A glutamate stands out among the methionines and leucines on a helical surface of the target, a YbaB/EbfC family nucleoid-associated protein from Candidatus Dojkabacteria bacterium. The binder is a nanobody, numbered sequentially along its chain rather than by an antibody scheme. All structures and effects on binding here are computed, not measured.

Target sequence: MGIMNVPKAMYKAQQAKKQMSKIQVAGTSGSVSILMNGLNEIVEIEIDEEGLTDSDTISRDEFEKILKKLKDQFKNAMSDAKEQLEKEMMNSANLDDIKEMLGL

Starting nanobody: EVQLLESGGGLVQPGGSLRLSCAASGRTDRIIWMAWFRQAPGKERELVSEINRGGTTKYADSVKGRFTISRDNSKNTLYLQMNSLKPEDTAVYYCNALSYSGLGFQLYWGQGTLVTVSS

Here is the predicted structure of the unmutated complex.
């Protein structure tokens, strides 16, 4: 049946989860930056608009090129963020919180 | 995906020794922590020994000085050397691995290997 001191066990798991949410890493590609936390959640997305164009106006063709560029940059920034988070999770510093969150 | 296969259990007299092995296969490069657990009949599963990615080990008080956990990264195999065995060490021993990937944390368990210490 398992370990049933439910309020105490839930409290410890919640505190460990809270500590994991404070771990943050960033992935970047071109103009896009994505901030992720230790719970594998996206915390913030930033786009540097000046890195996409210097002009006050753009043609329809330029707009379509910028959109395609952004889509690729989002994909790459997300991959980079996940890679940074994997590196952080491979670090032993967080292991006790991870174990507590998982009931180990 | 990680698969764990334990071996080395058996029947041994008190004071004897056994070495358990746990062969890991699959995506083992993502493993951040491995451990041995045991479960005796009628008792809850308990952590026996653990090793993190950096090689730091810990032991339950009941086995300190008698058991040694180690890992051979070239063979992706976790070991538990059990010396000075006592009847209370009788249990099914399970290998456990924790990994992390882009999908989050994953726990893997072997099927277990029985250790019986009988006078």
């Amino acid at each position: 049946m398992g370990i049933m001191n439910v309020p105490k066990a839930m409290y410890k798991a919640q505190q460990a989860k809270k500590q994991m949410s404070k771990i943050q890493v960033a992935g970047t590609s071109g103009s896009v930056s994505i901030l992720m936390n230790g719970l594998n959640e996206i915390v913030e997305i930033e786009i540097d608009e000046e890195g996409l164009t210097d002009s006050d106006t753009i043609s329809r063709d330029e707009f379509e090129k910028i959109l395609k560029k952004l889509k690729d940059q989002f994909k790459n920034a997300m991959s980079d963020a996940k890679e940074q988070l994997e590196k952080e999770m491979m670090n032993s510093a967080n292991l006790d919180d991870i174990k507590e969150m998982l009931g180990l | 995906e990680v698969q764990l296969l334990e071996s080395g259990g058996g029947l041994v007299q008190p004071g004897g020794s056994l070495r358990l092995s746990c062969a890991a296969s699959g995506r083992t490069d993502r493993i951040i922590w491995m451990a041995w657990f045991r479960q005796a009949p009628g008792k809850e599963r308990e952590l026996v020994s653990e090793i993190n990615r950096g090689g730091t080990t810990k032991y339950a008080d009941s086995v300190k000085g008698r058991f040694t956990i180690s890992r051979d990264n070239s063979k992706n195999t976790l070991y538990l050397q059990m010396n000075s065995l006592k009847p209370e060490d009788t249990a099914v021993y399970y290998c456990n691995a924790l990994s992390y990937s882009g999908l989050g944390f994953q726990l893997y368990w072997g099927q277990g290997t029985l250790v019986t210490v009988s006078s």

In the starting model, the binder's R30 forms a salt bridge with that glutamate, target E86, while binder E50 pairs with target K99. Binder W33 in CDR1, and Y100 and F105 in CDR3, lie against largely nonpolar parts of the target.

## Variant 1: E50P, F105S, L107I

The edits E50P, F105S and L107I together score below the starting design. No reliable pose emerges, so only the old contacts can guide us. Proline in CDR2 cannot keep the salt bridge to target K99, and serine is a small, polar substitute for a ring that rested on target M20, M89, I98, M101 and L102. L107I reshapes a contact with target L104. Any of these could contribute.

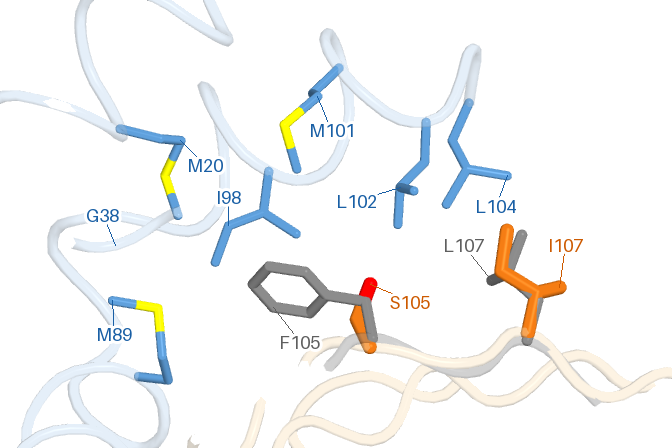
F105S and L107I laid onto the earlier pose near target M89, I98, L102 and L104, with old side chains gray, new ones orange and target residues blue. Each close-up shows one of several predicted models, with close polar atoms joined by dashes; some don't hold up in repeat predictions, and the text doesn't count them.

## Variant 2: W33Y

W33Y leaves predicted binding about the same. Tryptophan touches target L95, K99 and L104, and the smaller tyrosine keeps L95 and K99. Either aromatic side chain appears to serve here, and the starting design is retained.

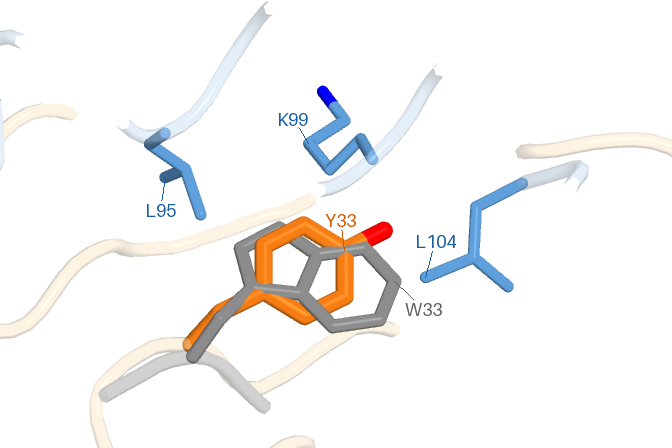
W33Y beside target L95, K99 and L104.

## Variant 3: E50Y, Y100W, S101N

Combining E50Y, Y100W and S101N is predicted to impair binding severely, and the complex cannot be modelled with confidence. Tyrosine removes the charge facing target K99, while tryptophan may be too bulky for the spot Y100 occupies against target L85, E86 and M89. Binder S101 only grazes target E86.

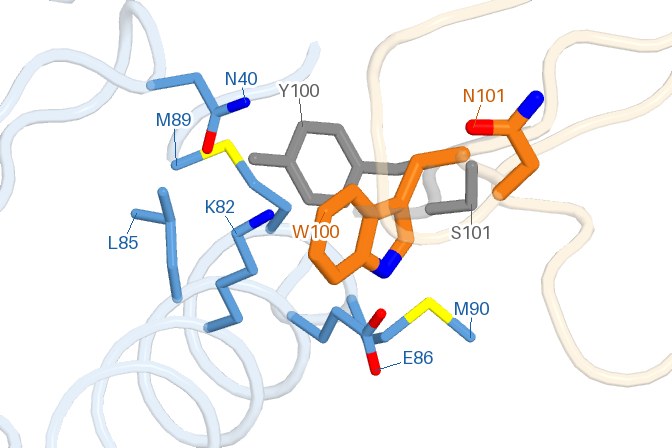
Y100W and S101N laid onto the earlier pose near target L85, E86 and M89.

## Variant 4: I32Y, E50H, L98A

With I32Y, E50H and L98A, the nanobody scores far below the starting design. Its placement is uncertain, but histidine cannot supply a negative charge for target K99, and alanine shortens the side chain that reached target L102. I32Y also puts a large ring where isoleucine met target M90. Their effects cannot be separated.

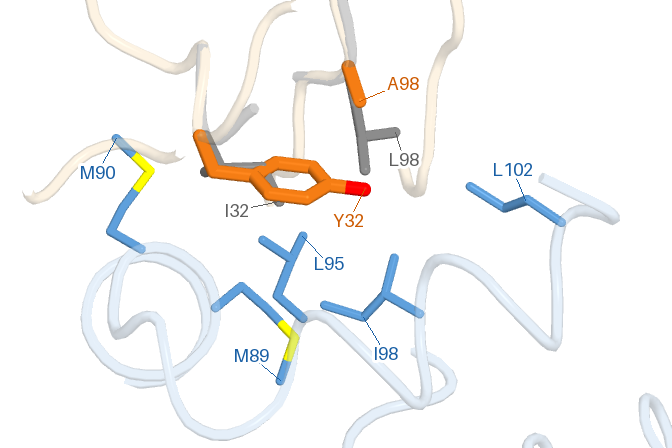
I32Y and L98A laid onto the earlier pose near target M90 and L102.

## Variant 5: R30N, Y100E

The pair R30N and Y100E underperforms in silico and gives no dependable pose. Both original residues contact target E86. Asparagine gives up the positive charge that paired with it, and glutamate would bring a like charge nearby in place of an aromatic ring, a plausible double penalty.

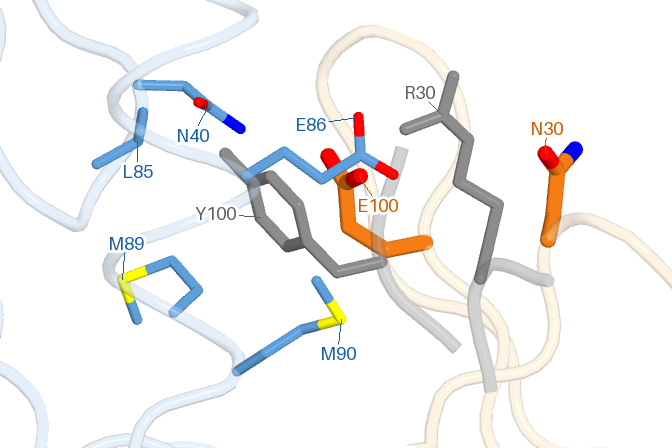
R30N and Y100E near target E86, M89 and M90.

## Variant 6: W33M, E50W, F105S

A nanobody carrying W33M, E50W and F105S is expected to be a weaker binder. The model cannot settle on an arrangement. The edits remove both the ring and the charge that met target K99, along with the phenylalanine on the patch around target M89 and I98, so several explanations remain open.

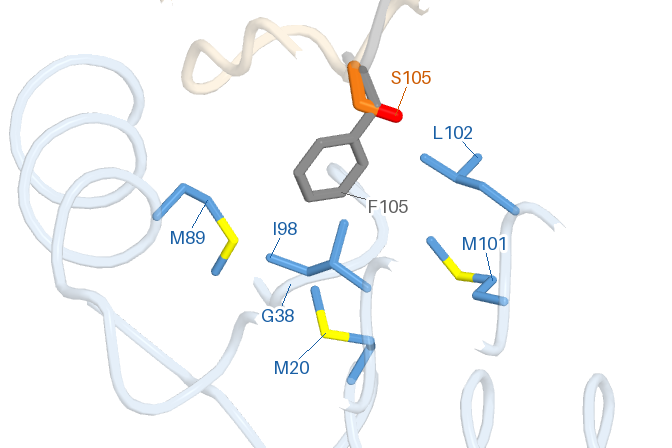
F105S laid onto the earlier pose near target M20, M89, I98, M101 and L102.

## Variant 7: L98I, Y100N, L107P

The CDR3 edits L98I, Y100N and L107P score below the starting design, without a trustworthy pose. L98I keeps a hydrophobic side chain where leucine met target L102. Asparagine, however, offers little surface to target M89, and proline constrains the backbone where L107 touched target L104. Those two seem the likelier causes.

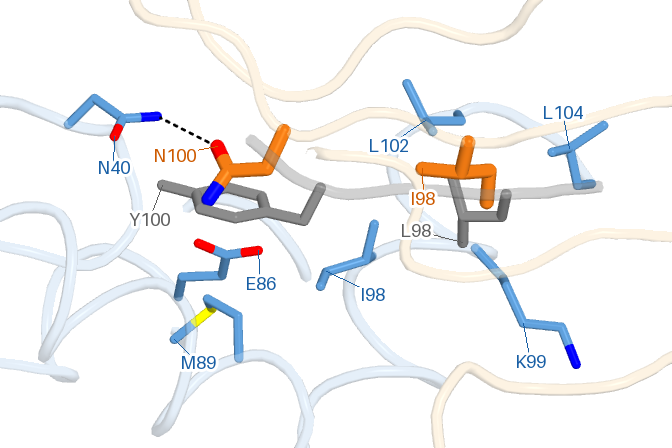
L98I and Y100N near target E86, M89, L102 and L104.

## Variant 8: E50R, G102D

E50R with G102D is predicted to impair binding. No convincing complex results, but arginine would face target K99 with a like charge. Aspartate adds a side chain where the glycine backbone hydrogen-bonded to target E86. This pairing cannot tell us whether both edits are costly.

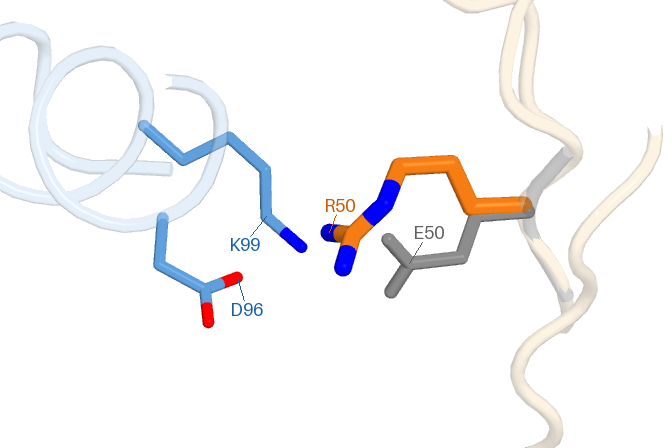
E50R laid onto the earlier pose near target D96 and K99.

## Variant 9: L98I

On its own, L98I outperforms the starting design in silico. Leucine touches target L102, whereas isoleucine reaches target I98, L102 and L104. Branching closer to the backbone seems to fit this hydrophobic cluster better, which also suggests that the other edits caused the loss in variant 7.

Elsewhere, binder N52 gains a hydrogen bond to target S92. Binder K58 loses both its salt bridge to target D96 and its unfavorable proximity to target K99. The edit is carried forward, making this the best design so far.

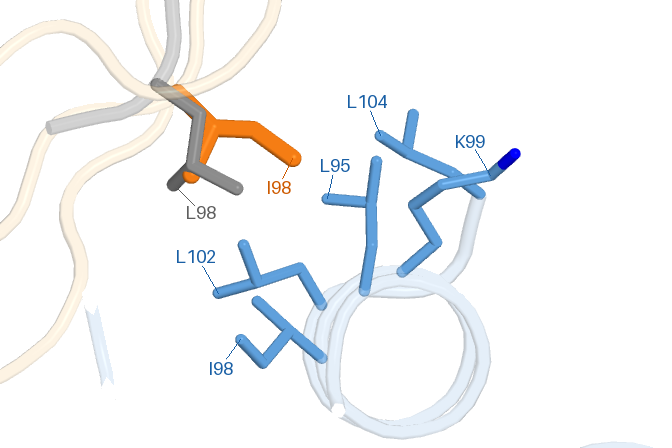
L98I among target L95, I98, K99, L102 and L104.

## Variant 10: Y100H, G102R, F105H

Introducing Y100H, G102R and F105H causes a large drop in predicted binding, and the pose becomes unreliable. The histidines are smaller and more polar than the rings they replace, probably a poor match for target M89 and its nonpolar neighbors. Arginine may also disturb position 102, whose backbone bonds to target N40 in the best design so far.

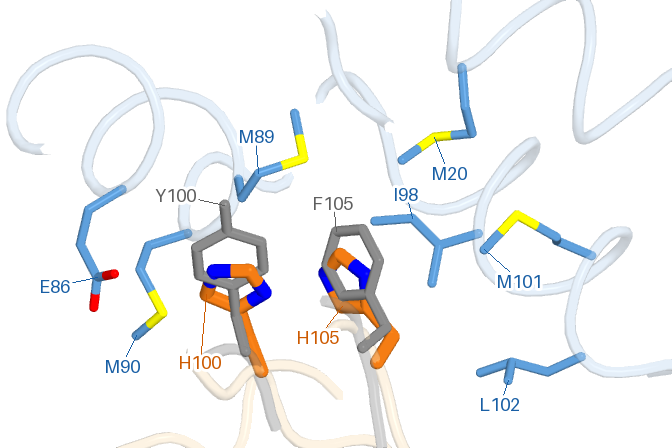
Y100H and F105H near target E86, M89, I98 and L102.

## Variant 11: R30G

R30G scores below the best design so far. The salt bridge to target E86 disappears, and glycine merely brushes target M90. Because the edit stands alone, the loss belongs to this position, most likely through the missing charge pair.

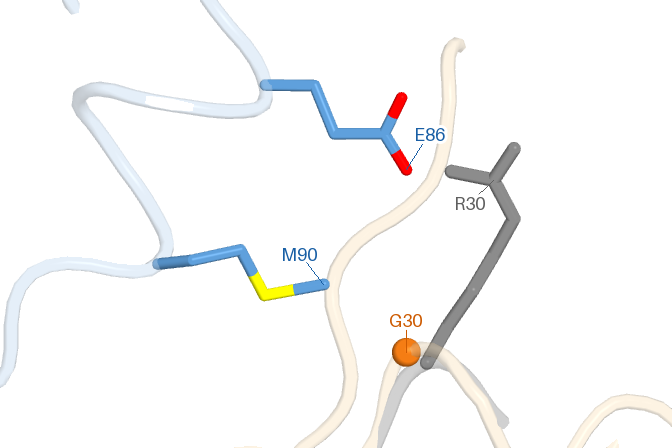
R30G near target E86 and M90.

## Variant 12: I32R, W33Y

Together, I32R and W33Y are predicted to improve binding. Like the isoleucine before it, binder R32 lies against target M90, but it also hydrogen-bonds to the backbone of target M89, M90 and A93. Arginine suits the place where a helix gives way to a loop, since its tip can donate to exposed carbonyls.

Binder Y33 keeps tryptophan's contacts with target L95, K99 and L104. Binder F37 and W109, both framework residues, now meet target L104, and binder L107 reaches target L102. The bond from binder N52 to target S92 is lost, as is the contact of binder F105 with target M101. W33Y was neutral in variant 2, so I32R is the likelier source of the gain, although it is not tested alone. Both edits are kept.

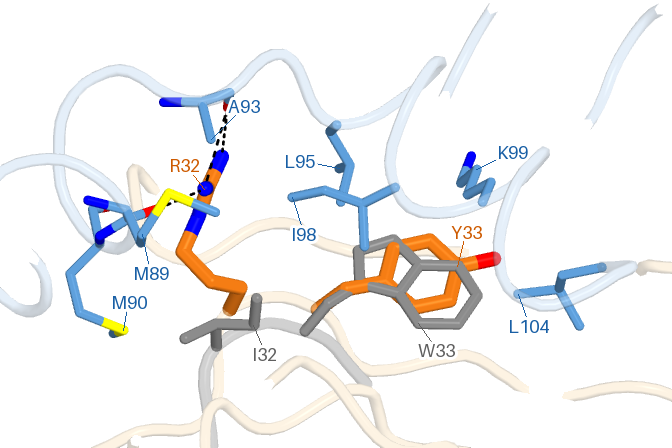
I32R and W33Y near target M89, M90, A93, L95, K99 and L104.

## Variant 13: Y33Q, F105Y

Y33Q and F105Y yield what is expected to be a much weaker binder, with no well-defined pose. Glutamine removes the ring lying on target L95, K99 and L104. Tyrosine adds a hydroxyl beside target M89, I98 and L102, where it may lack a polar partner. Either could be responsible.

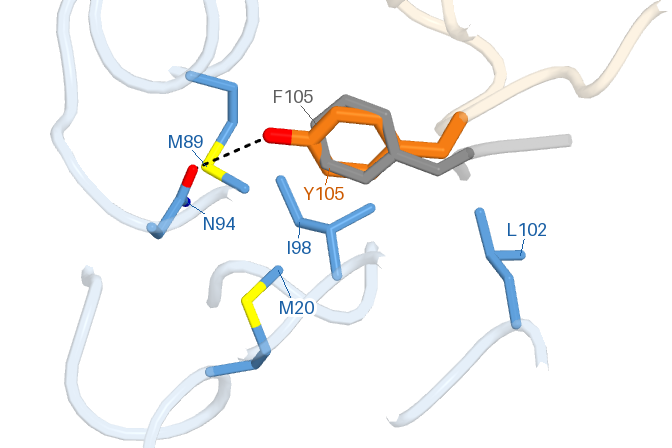
F105Y near target M89, I98 and L102.

## Variant 14: R30A

R30A falls far below the best design so far in silico. Arginine both rests against target E86 and pairs with its charge, while alanine makes only a glancing contact with target M90. Binder R32 also loses its bond to the M90 backbone, and binder Y33 and F37 lose target L104. A new contact between binder Y100 and target L85 does not make up for this. As in variant 11, R30 appears to anchor the interface.

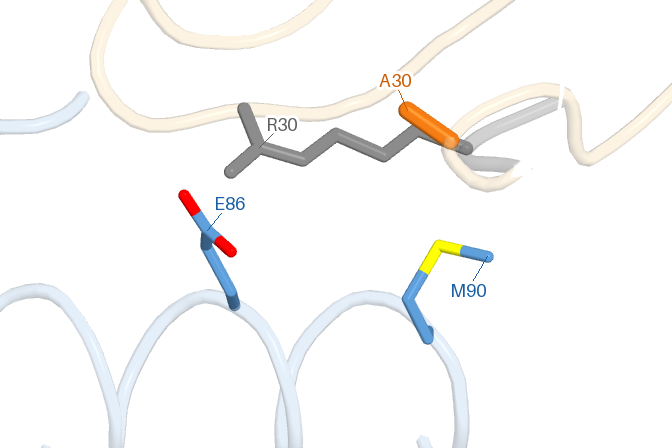
R30A near target E86 and M90.

## Variant 15: N52D, N96V, G102D

The combination N52D, N96V and G102D scores above the best design so far. Binder N96 scarcely reached target L104, whereas valine packs against it, a sensible nonpolar match. Position 52 in CDR2 stays only lightly in touch with target L95. D102 gives up glycine's backbone hydrogen bond to target N40, and binder Y100 gains contact with target M90.

The valine offers the clearest explanation, but no variant isolates it. G102D is evidently tolerated here, which points toward E50R as the problem in variant 8. All three edits are carried forward.

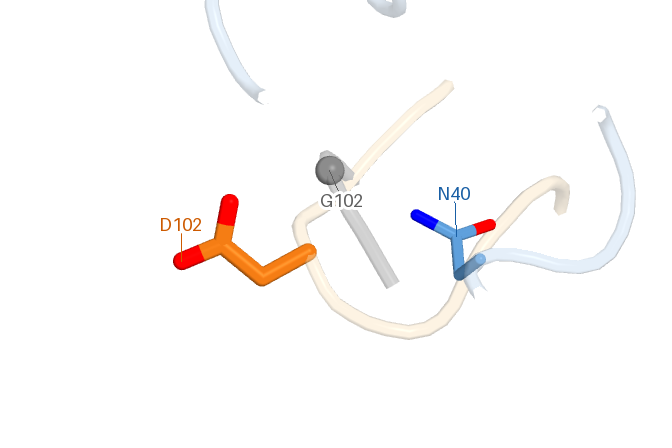
G102D beside target N40.

## Variant 16: Y100R

Y100R is predicted to impair binding sharply. Arginine retains tyrosine's hydrogen bond to target N40 and its contacts with target M89 and M90, and even forms a salt bridge with target E86. These contacts do not explain the loss. Perhaps a flat, rigid ring fills the space better than a flexible charged chain, particularly as binder R30 already pairs with E86.

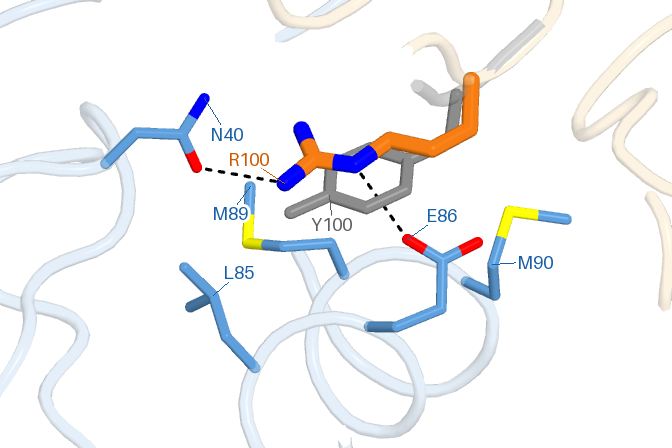
Y100R among target N40, L85, E86, M89 and M90.

## Variant 17: I31Q, Y33N, L103V

With I31Q, Y33N and L103V, the nanobody underperforms by a wide margin in silico and cannot be placed reliably. Binder I31 and L103 were only marginally in contact with target M90 and N40, respectively. Suspicion therefore falls on Y33N, which exchanges the ring on target L95, K99 and L104 for a short amide.

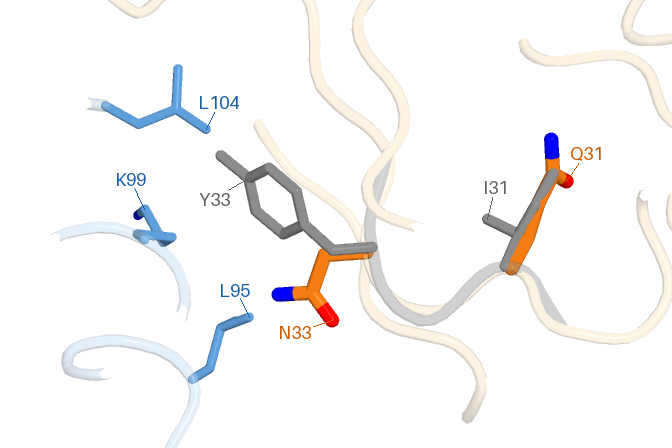
I31Q and Y33N laid onto the earlier pose near target L95, K99 and L104.

## Variant 18: L103K

L103K scores about level with the best design so far. Leucine and lysine alike only skim target N40, so this CDR3 side chain probably contributes little to the interface. The edit is not kept.

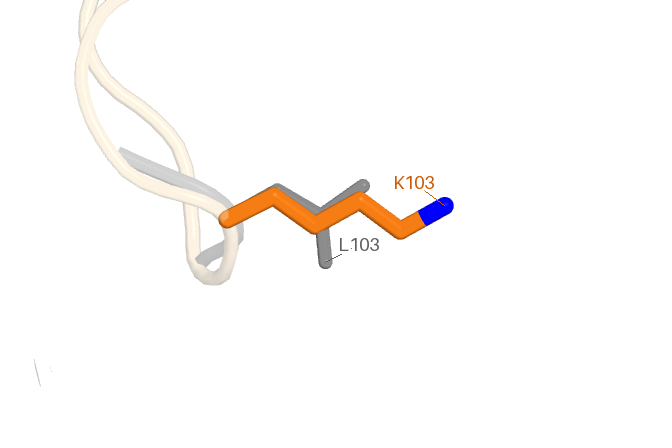
L103K, with no target residue close enough to be drawn.

## Variant 19: G104L

G104L makes no appreciable difference to predicted binding. Binder position 104 remains at the fringe of target N40. Nearby, binder L103 gains a backbone hydrogen bond to N40 and a contact with target K82, and binder F105 touches target L102. The added contacts bring no computed benefit, and the edit is left out.

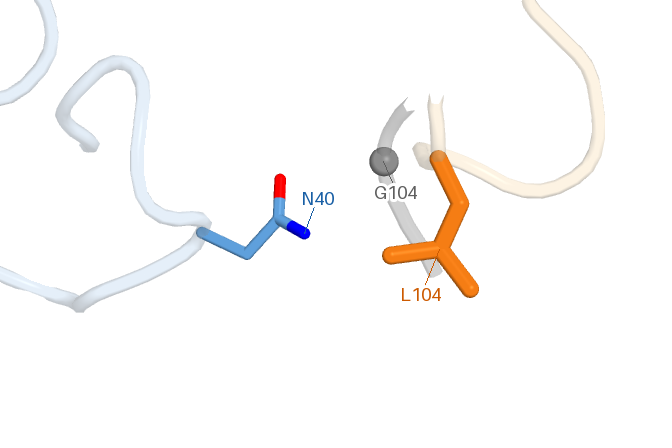
G104L beside target N40.

## The final design and its target

The best design overall is variant 15, which carries I32R, W33Y, N52D, N96V, L98I and G102D. It is expected to be a much stronger binder than the starting nanobody, although confidence in its modelled interface is only moderate.

Final nanobody: EVQLLESGGGLVQPGGSLRLSCAASGRTDRIRYMAWFRQAPGKERELVSEIDRGGTTKYADSVKGRFTISRDNSKNTLYLQMNSLKPEDTAVYYCVAISYSDLGFQLYWGQGTLVTVSS

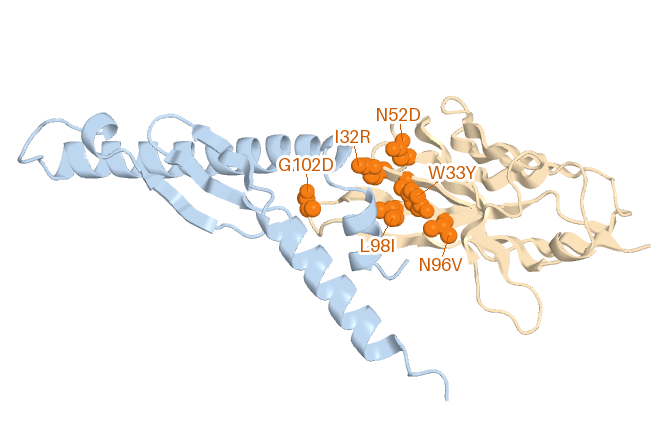
The final complex, with the target pale blue, the binder pale orange and side chains that differ from the start shown as orange spheres.

The predictions favor a hydrophobic core with specific polar partners around it. Target I98, L102 and L104 are best served by nonpolar side chains: isoleucine at binder position 98, supported by V96, F105, L107 and the framework's F37 and W109. Aromatic rings are favored at binder position 33, where tyrosine or tryptophan covers target L95 and K99, and at position 100, where tyrosine lies on target E86, M89 and M90.

Among the charged residues, binder R30 opposite target E86 has the firmest support. Arginine at position 32 appears to suit the target backbone at M89, M90 and A93. Glutamate at position 50 looks worth keeping for target K99, although the evidence there, as for F105, comes only from combined edits.

The predictions argue against shortening R30, putting polar side chains in place of the aromatic ones, or trading Y100 for an extra salt bridge. The edits tried at binder positions 103 and 104 suggest there is little to gain at that edge of the interface.